# Recognition of a helical surface on an HxlR family regulator

A surface built from helices offers few free backbone groups, so a binder must recognize it mainly through side chains, fitting the nonpolar ones while accommodating their charged neighbours. Such was the problem posed by this bacterial HxlR family transcriptional regulator.

Target sequence: MSDHDVFLADCPARSTLNLIADTWSVVVVFGLGGGPRRYSDLRDRIGGISNKMLTQTLRKLERNGLVERRDLATAPAGVEYRLTELGRSLLGPVTVLARWAEDHAEELAGEDGP

Starting minibinder, with three helices and 68 residues: MSEEFYEEVAAALKLIQGFIAKYKNSENEEIKSLIKEFQETLKEFLKTGDESLLERMDEIIREIKRAQ

Backbone model:
């Protein structure tokens, strides 16, 4: 499948970071790290997220190739979301990067950090 | 409220975004070149997971601070 390779190969690192550098995107991506989930399961798992925000987040991630929808053929009929190969590939590096950034927080933020 | 882990990850990624934004428009040509290299190194880290690239990013931060 070439779609996932095109996204990663064509995106600058800043665009990838902008895509996932907000709480809802992080929560959704990591919430799908354990496997496919239905919309209602994601909403219940993510405390405090509105339907509007979850829908917008999933749409953004889907449009950018990190998440995909899958229609369930079995009863009950419905839709589930899962990480694409690209989305799954980011789980490890993003976790390591976040810890690195915390270790360098003062340097990254400058003198104004707490 | 999300779990503390997810908030910490998002906040840490925003620190990197803020750092890039702070220096991308610098009038200092050395700093402009360094921030461009920082962004390229970050892209490669996200692609490969090669932690030696984080060491290079740390060095670039220090070079930018020294050049200020």
């Amino acid at each position: 499948m070439s779609d996932h390779d095109v996204f990663l190969a064509d995106c600058p690192a800043r665009s990838t970071l902008n895509l996932i550098a907000d709480t809802w995107s992080v929560v959704v991506v990591f919430g799908l790290g354990g496997g496919p989930r239905r919309y209602s399961d994601l909403r219940d798992r993510i405390g405090g997220i509105s339907n509007k925000m979850l829908t917008q987040t999933l749409r953004k991630l889907e449009r950018n190739g990190l998440v995909e929808r899958r229609d369930l053929a079995t009863a009950p009929a419905g839709v589930e979301y899962r990480l694409t190969e690209l989305g799954r590939s980011l789980l490890g590096p993003v976790t390591v990067l976040a810890r690195w950034a915390e270790d360098h927080a003062e340097e990254l933020a400058g003198e104004d950090g707490p | 409220m999300s779990e503390e882990f997810y908030e910490e990850v998002a906040a840490a990624l925003k620190l990197i975004q803020g750092f890039i934004a702070k220096y991308k428009n610098s009038e200092n040509e050395e700093i402009k070149s360094l921030i461009k290299e920082f962004q390229e190194t970050l892209k490669e880290f996200l692609k490969t997971g090669d932690e030696s690239l984080l060491e290079r990013m740390d060095e670039i931060i220090r070079e930018i601070k020294r050049a200020q």

All structures and binding effects described here were computed, and none was measured. A script made each variant from the best design so far, and changes were carried forward only where stated. Replaced residues always belong to the binder, and the residues they touch belong to the target.

## The first helix and its neighbours

The first variant had leucine in place of Phe5, which rested on target Phe30, and asparagine in place of Glu7, which grazed Thr23. The predicted effect on binding was negative. Neither new side chain held a steady contact, suggesting that the lost pairing of aromatic rings had been useful.

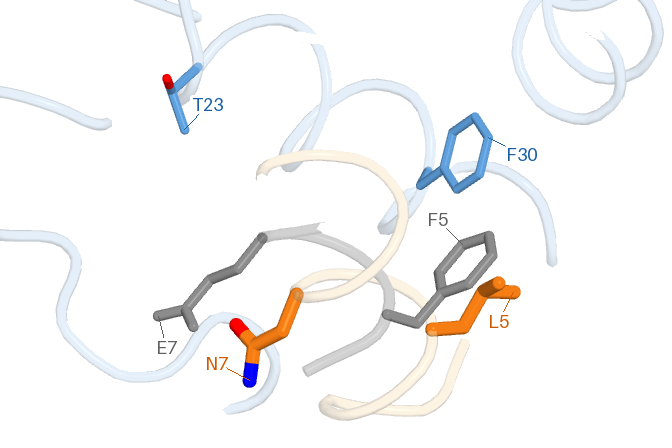
Leucine in place of Phe5 and asparagine in place of Glu7 near target Thr23 and Phe30, with old side chains gray, new ones orange and target residues blue. Here and below, any dashes link polar atoms that lie close in one sampled model; a bond that most other predictions lack is treated as absent in the text.

Next came aspartate in place of Glu7, near target Thr23, and phenylalanine in place of Leu42, which lay against Ala13, Leu17 and Leu97. Predicted binding was much weaker. The aspartate found no partner, the ring kept only Leu97, and the binder shifted, perhaps because a flat ring fitted poorly where a branched chain had sat.

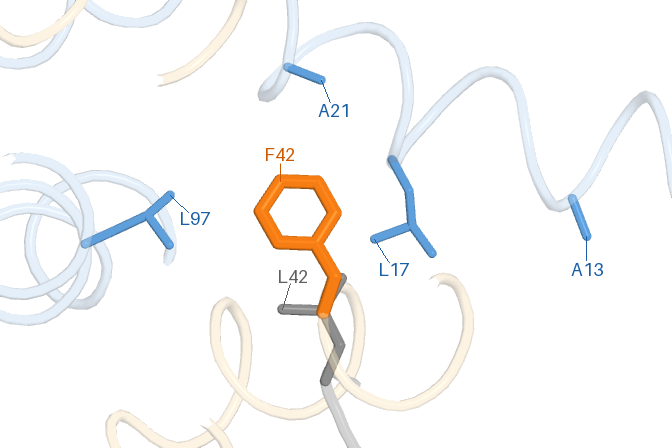
Phenylalanine in place of Leu42, with target Ala13, Leu17 and Leu97.

Alanine in place of Leu15 and isoleucine in place of Phe19 altered residues touching target Leu108, the former also meeting Ala105. With them came leucine in place of Ile35, which had no steady contact, and glutamate in place of Lys47, which brushed Leu8. In the model, the target was engaged less well than by the starting design. Ile19 retained Leu108, but Ala15 scarcely reached it, so reduced nonpolar cover was a plausible cause.

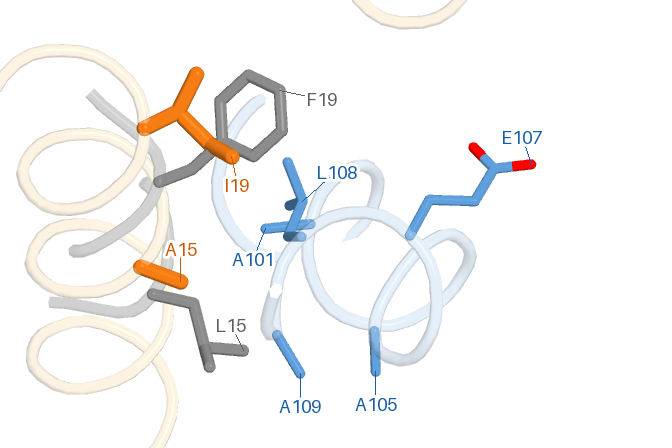
Alanine in place of Leu15 and isoleucine in place of Phe19, with target Ala105 and Leu108.

Isoleucine in place of Tyr6, which touched target Val26 and Val27, accompanied leucine in place of Ile16, which sat among Leu17, Leu97, Trp100 and Ala101. The computed effect on binding was neutral. Ile6 added Phe30, while Leu16 met only Leu97 and Leu108. Gains and losses may have balanced.

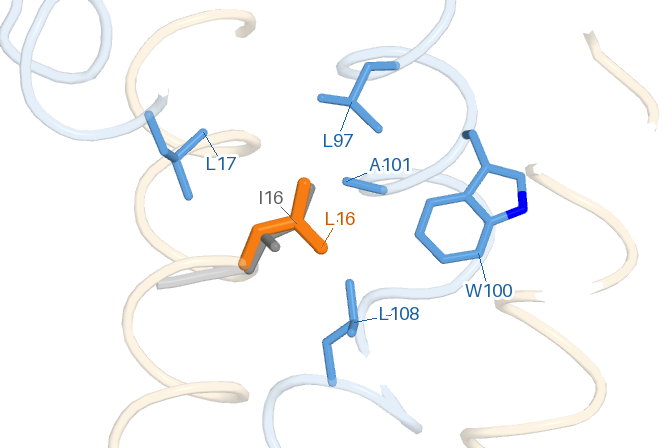
Leucine in place of Ile16, with target Leu17, Leu97, Trp100 and Leu108.

One variant combined leucine in place of Tyr6, on the target valines, with arginine in place of Leu13, amid Leu17, Ile20, Ala21 and Leu97. It also had glutamine in place of Glu8, near the like-charged Glu102, and asparagine in place of Lys65, which hydrogen-bonded to the Glu107 backbone. Binding was predicted to be weaker. The binder moved, taking Arg13 to Trp24 and Val27 and Leu6 to Phe30, Gly31 and Arg45, while Asn65 lost contact. The cost of burying a charge probably outweighed any relief of repulsion.

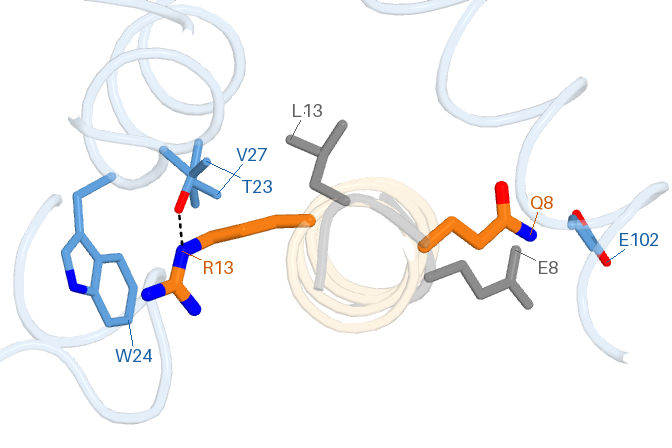
Arginine in place of Leu13 and glutamine in place of Glu8, with target Trp24, Val27 and Glu102 and the old binder laid onto the new pose.

## The surface around target Leu97

Tyrosine in place of Phe19, beside target Leu108, was paired with arginine in place of Phe45, which covered Pro93, Val96 and Leu97. The target was predicted to be engaged far worse than by the best design so far. No reliable bound arrangement emerged, leaving only the inference that a charged group suited this nonpolar patch poorly.

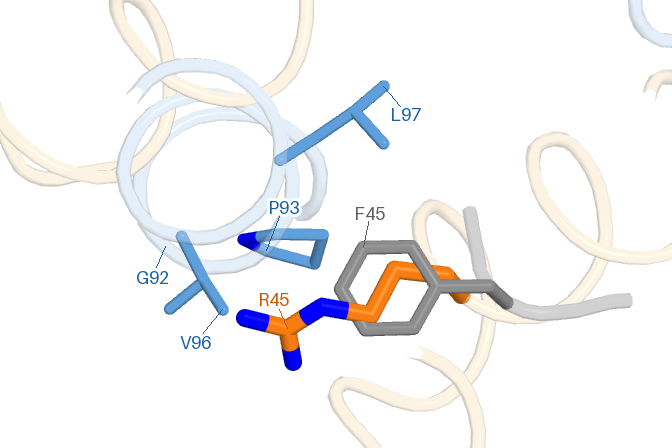
Arginine in place of Phe45, laid onto the earlier pose, with target Pro93, Val96 and Leu97.

Histidine in place of Gln17 changed a residue that touched target Leu17 and hydrogen-bonded to Asn18, while tryptophan in place of Leu54 changed a partner of Trp100. The modelled effect on binding was strongly negative. His17 kept the hydrogen bond and Trp54 added Val96 and Leu97, yet the binder's first helix lost contacts with Leu17, Asp22 and Val26. The bulky indole may have made room for itself at the expense of packing elsewhere.

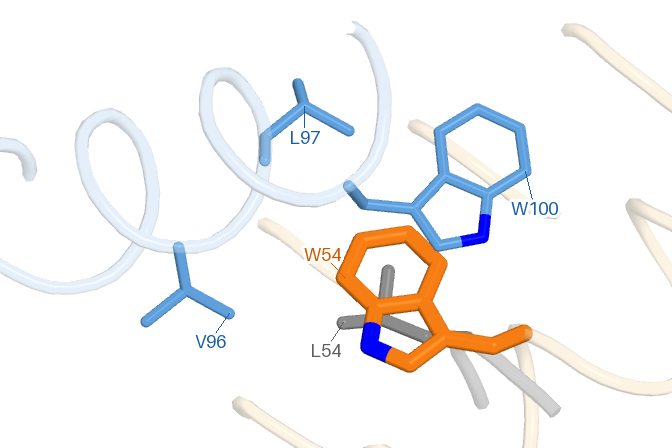
Tryptophan in place of Leu54, with target Val96, Leu97 and Trp100.

Alanine in place of Leu13 shortened the side chain beside target Ile20 and Leu97. It came with tryptophan in place of both Phe38, on Trp100, and Leu46, on Thr16, and leucine in place of the unengaged Ser2. Computed binding was much weaker. In a shifted pose, Trp46 spread across to Pro93, Val94 and Leu97, Trp38 added Leu108, and Ala13 moved to Thr23 and Val26. Redistributing so much bulk probably spoiled the match of shapes.

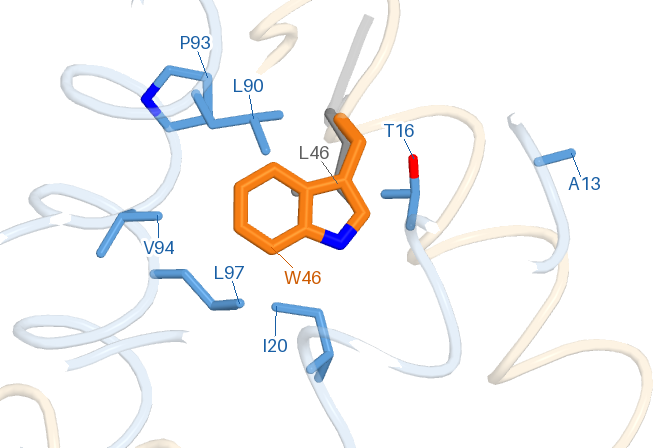
Tryptophan in place of Leu46, with target Thr16, Ile20, Pro93 and Leu97.

## The binder's amino-terminal end

Serine in place of Met1 and leucine in place of Glu4 altered residues without steady contacts. Alongside were proline in place of Tyr6, on target Val26 and Val27, and isoleucine in place of Val9, between Val26 and Ala98. With these changes, the target was predicted to be engaged better, and all four were carried forward. Ser1 stayed free, Leu4 reached Ala98 and Arg99, Pro6 lay on Val27 and Phe30, and Ile9 added Phe30. Wider nonpolar contact probably helped, and proline is often comfortable at the start of a helix, but no change was tested alone.

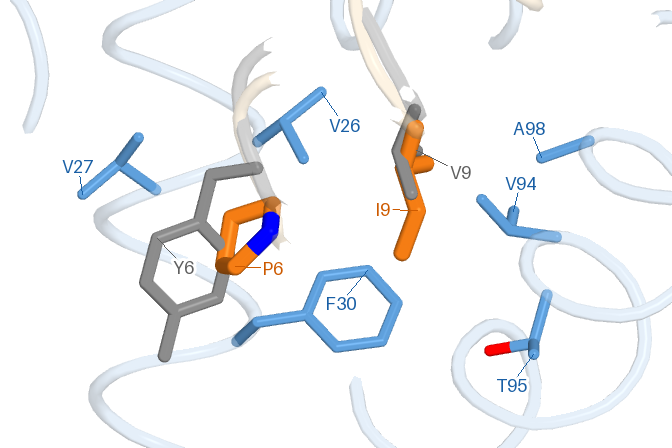
Isoleucine in place of Val9 and proline in place of Tyr6, with target Val26, Val27, Phe30 and Ala98.

This design then received methionine in place of Ala10, which faced target Thr23 and Val26, and tyrosine in place of Phe38, on Trp100. The predicted effect on binding was negative. Met10 added Val27 and Tyr38 kept Trp100, while binder Ile16 lost Leu17. These contacts did not clearly explain the decline.

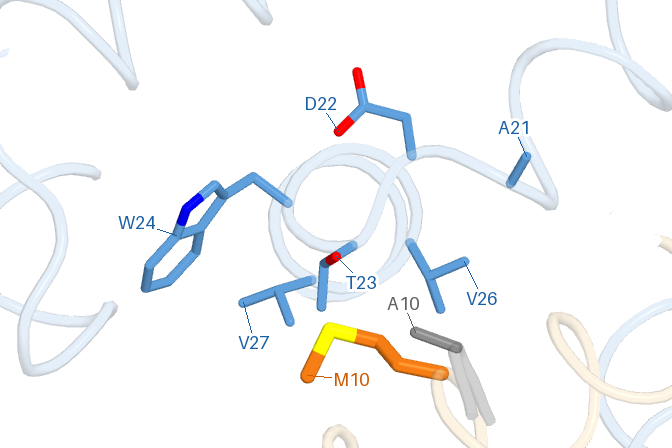
Methionine in place of Ala10, with target Thr23, Val26 and Val27.

Another variant had isoleucine in place of Glu3, which skimmed target Arg99, and tyrosine in place of Pro6, on Val27 and Phe30. Glutamate in place of Gln17 and alanine in place of Asp58 altered the hydrogen-bond partners of Asn18 and His104, respectively. Predicted binding was about the same. Ile3 found Trp24 and Tyr6 added Val26, possibly offsetting the loss of both hydrogen bonds.

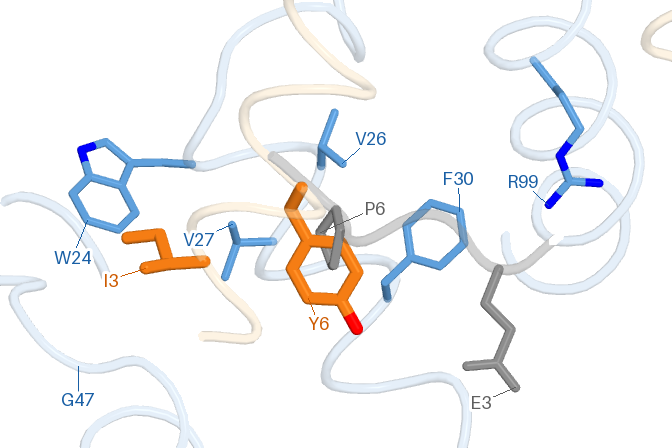
Tyrosine in place of Pro6 and isoleucine in place of Glu3, with target Trp24, Val26 and Phe30.

Threonine in place of Glu8, at the edge of target Glu102, was joined by valine in place of Ala10, on Thr23 and Val26, leucine in place of Phe19, on Leu108, and isoleucine in place of Leu54, on Trp100. In the model, the target was engaged less well than by the best design so far. All four kept their partners, although position 54 lost a backbone hydrogen bond to Trp100. Threonine, valine and isoleucine branch close to the backbone and may have strained the helices.

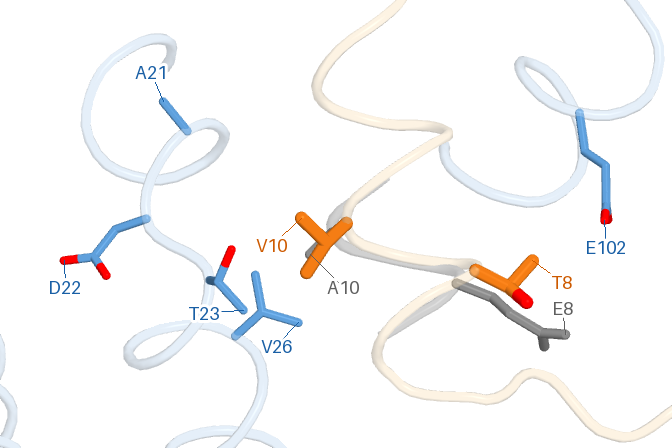
Valine in place of Ala10 and threonine in place of Glu8, with target Thr23, Val26 and Glu102.

## The rim of the interface

Valine in place of Ala12, on target Ala98, was combined with alanine in place of Asp58, the partner of His104. Leucine in place of Ile20 and valine in place of Gln39 altered faint contacts, the former with Leu17 and the latter with Ala13 and Arg14. The computed effect on binding was neutral. Val12 added Ala101 and Glu102, perhaps compensating for the lost hydrogen bond to His104, while Leu20 and Val39 held no steady contact.

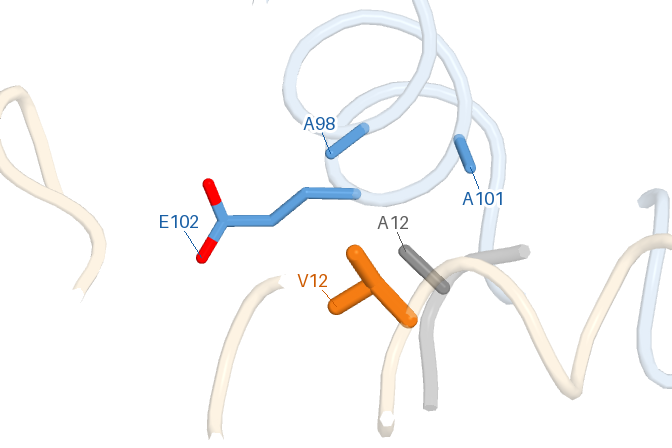
Valine in place of Ala12, with target Ala98, Ala101 and Glu102.

Isoleucine in place of Leu4, on target Ala98 and Arg99, came with tyrosine in place of Phe19, on Leu108, leucine in place of Met57, on Trp100, and glutamine in place of Asp58, bonded to His104. Modelled binding was essentially unchanged. Ile4 lost Ala98, but the others kept those partners, suggesting that these positions tolerated related side chains.

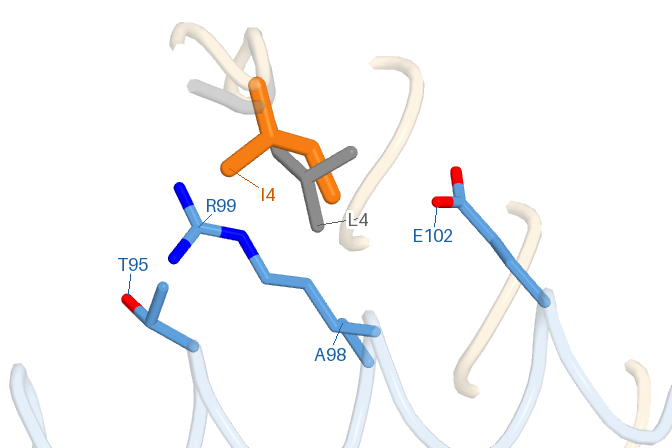
Isoleucine in place of Leu4, with target Ala98 and Arg99.

Tyrosine in place of Phe19, on target Leu108, appeared again with glutamine in place of Lys43, which leaned on Pro12 and Ala13. The target was predicted to be engaged better than by the best design so far, and both changes were kept. Gln43 lay against Phe7 and hydrogen-bonded to the backbone of Val6, Phe7 and Thr16, as well as the Thr16 side chain. Tyr19 simply retained Leu108. An amide both donates and accepts hydrogen bonds, which suits exposed backbone and made glutamine the likelier contributor, though its effect was not isolated.

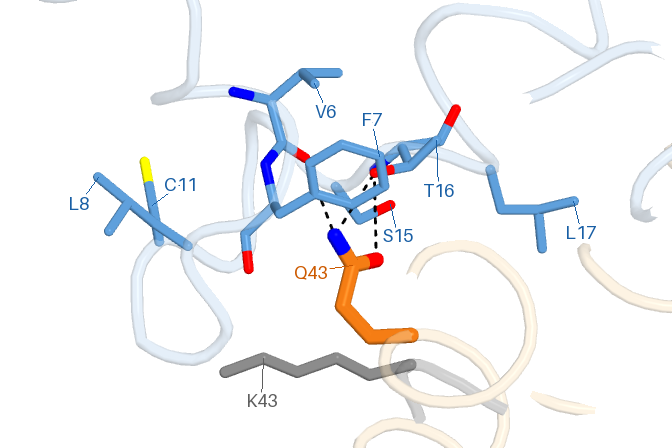
Glutamine in place of Lys43, with target Val6, Phe7 and Thr16.

## The centre of the interface

Tryptophan in place of Ile16 and arginine in place of Leu42 changed residues that both touched target Leu17 and Leu97. The variant also had leucine in place of Ile9, on Val26, Phe30 and Ala98, and glutamine in place of Leu15, on Ala105, Leu108 and Ala109. The predicted effect on binding was strongly negative, and the binder could not be placed with confidence. Crowding and the burial of charged or polar groups were plausible causes.

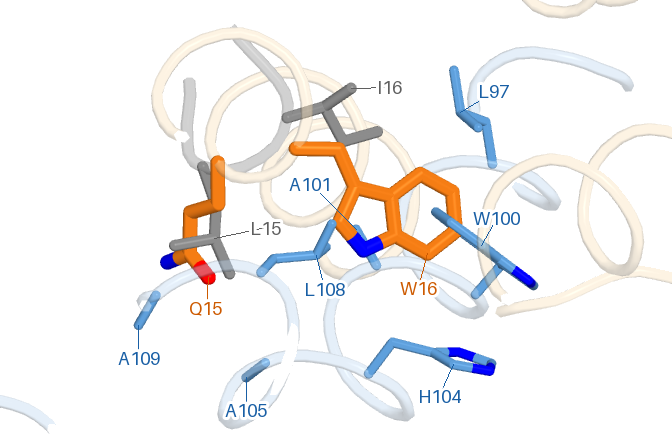
Tryptophan in place of Ile16 and glutamine in place of Leu15, laid onto the earlier pose, with target Leu97, Trp100 and Leu108.

Leucine in place of Ile9, between target Val26 and Ala98, recurred with phenylalanine in place of Leu13, amid Leu17, Ile20, Ala21 and Leu97. Asparagine in place of Tyr19, on Leu108, and proline in place of Leu54, on Trp100, completed the variant. Computed binding was much weaker. Leu9 traded Ala98 for Val27, Phe13 turned toward Val26, Val94 and Ala98, Asn19 kept Leu108, and Pro54 hardly reached Trp100. Proline probably disturbed the third helix, and the larger ring may have added strain.

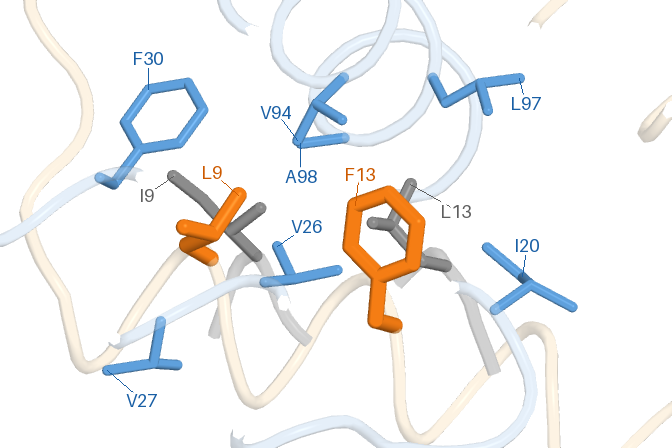
Phenylalanine in place of Leu13 and leucine in place of Ile9, with target Ile20, Val26, Phe30 and Leu97.

Phenylalanine was put in place of both Leu42, on target Leu17 and Leu97, and Leu46, on Thr16, Pro93, Val94 and Leu97. In the model, the target was engaged far worse than by the best design so far. Phe42 added Phe7 and Phe46 reached Leu17 and Ile20, but the binder shifted and its Leu4 lost Ala98, Arg99 and Glu102. The rings appeared to gain local contact by displacing the rest of the binder.

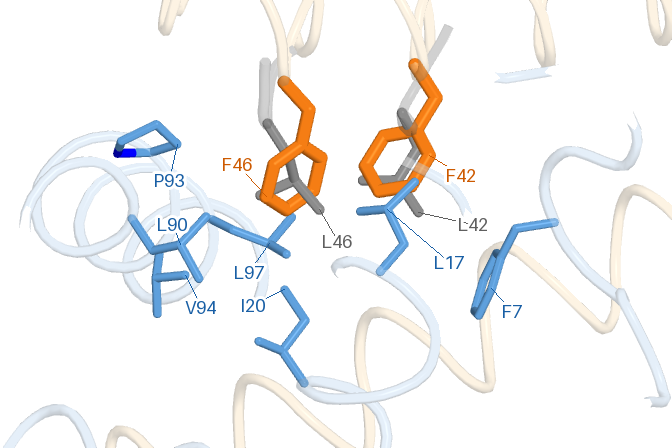
Phenylalanine in place of Leu42 and Leu46, with target Phe7, Leu17, Ile20 and Leu97.

Isoleucine in place of Leu13 and aspartate in place of Ile16 altered neighbours of target Leu17 and Leu97. They came with histidine in place of Lys14, hydrogen-bonded to Thr23, and phenylalanine in place of Asp58, bonded to Trp100 and His104. The expected effect on binding was strongly negative. No dependable pose was found, so contacts offered no explanation, although a carboxylate at position 16 would probably be costly to bury.

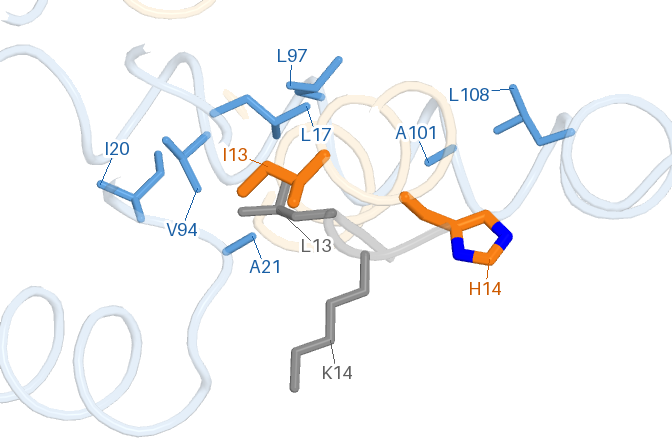
Isoleucine in place of Leu13 and histidine in place of Lys14, laid onto the earlier pose, with target Leu17, Ile20 and Ala21.

## The interface as a whole

The best design overall differed from the start by Ser1, Leu4, Pro6, Ile9, Tyr19 and Gln43. Its predicted binding was far better, and its interface was modelled with confidence.

Final sequence: SSELFPEEIAAALKLIQGYIAKYKNSENEEIKSLIKEFQETLQEFLKTGDESLLERMDEIIREIKRAQ

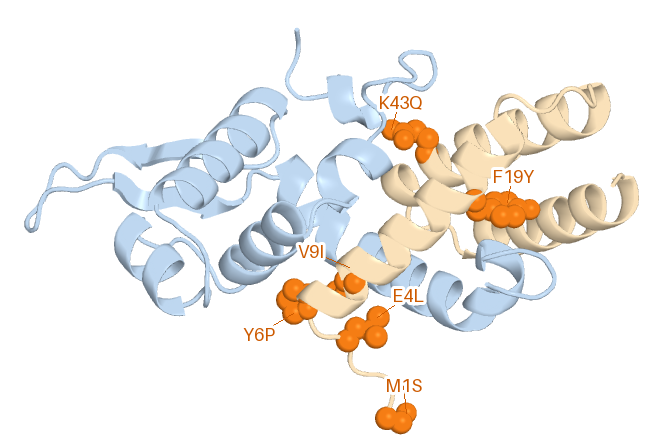
The final complex, with the target pale blue, the binder pale orange and side chains that differ from the start as orange spheres.

The predictions favored medium-sized aliphatic side chains at binder positions 13, 16, 42 and 46, gathered around target Leu97, with binder Phe45 covering Pro93 and Val96. Binder Phe38, Leu54, Met57 and Ile61 surrounded target Trp100, while binder Leu15 and an aromatic residue at position 19 covered Leu108. At the margins, the predictions favored nonpolar residues at positions 4, 6 and 9, a small alanine at 10, and glutamine at 43 to meet the target's backbone. Positions 6 and 58 accepted several kinds of side chain.

The predictions disfavored variants with charge at positions 13, 16, 42 or 45, aromatic rings at 13, 16, 42, 46 or 54, a small or polar residue at 15, or proline within the third helix. Because changes always came in groups, these preferences remained inferences. Together they pointed to preserving the shape of the nonpolar centre and extending contact at its edges.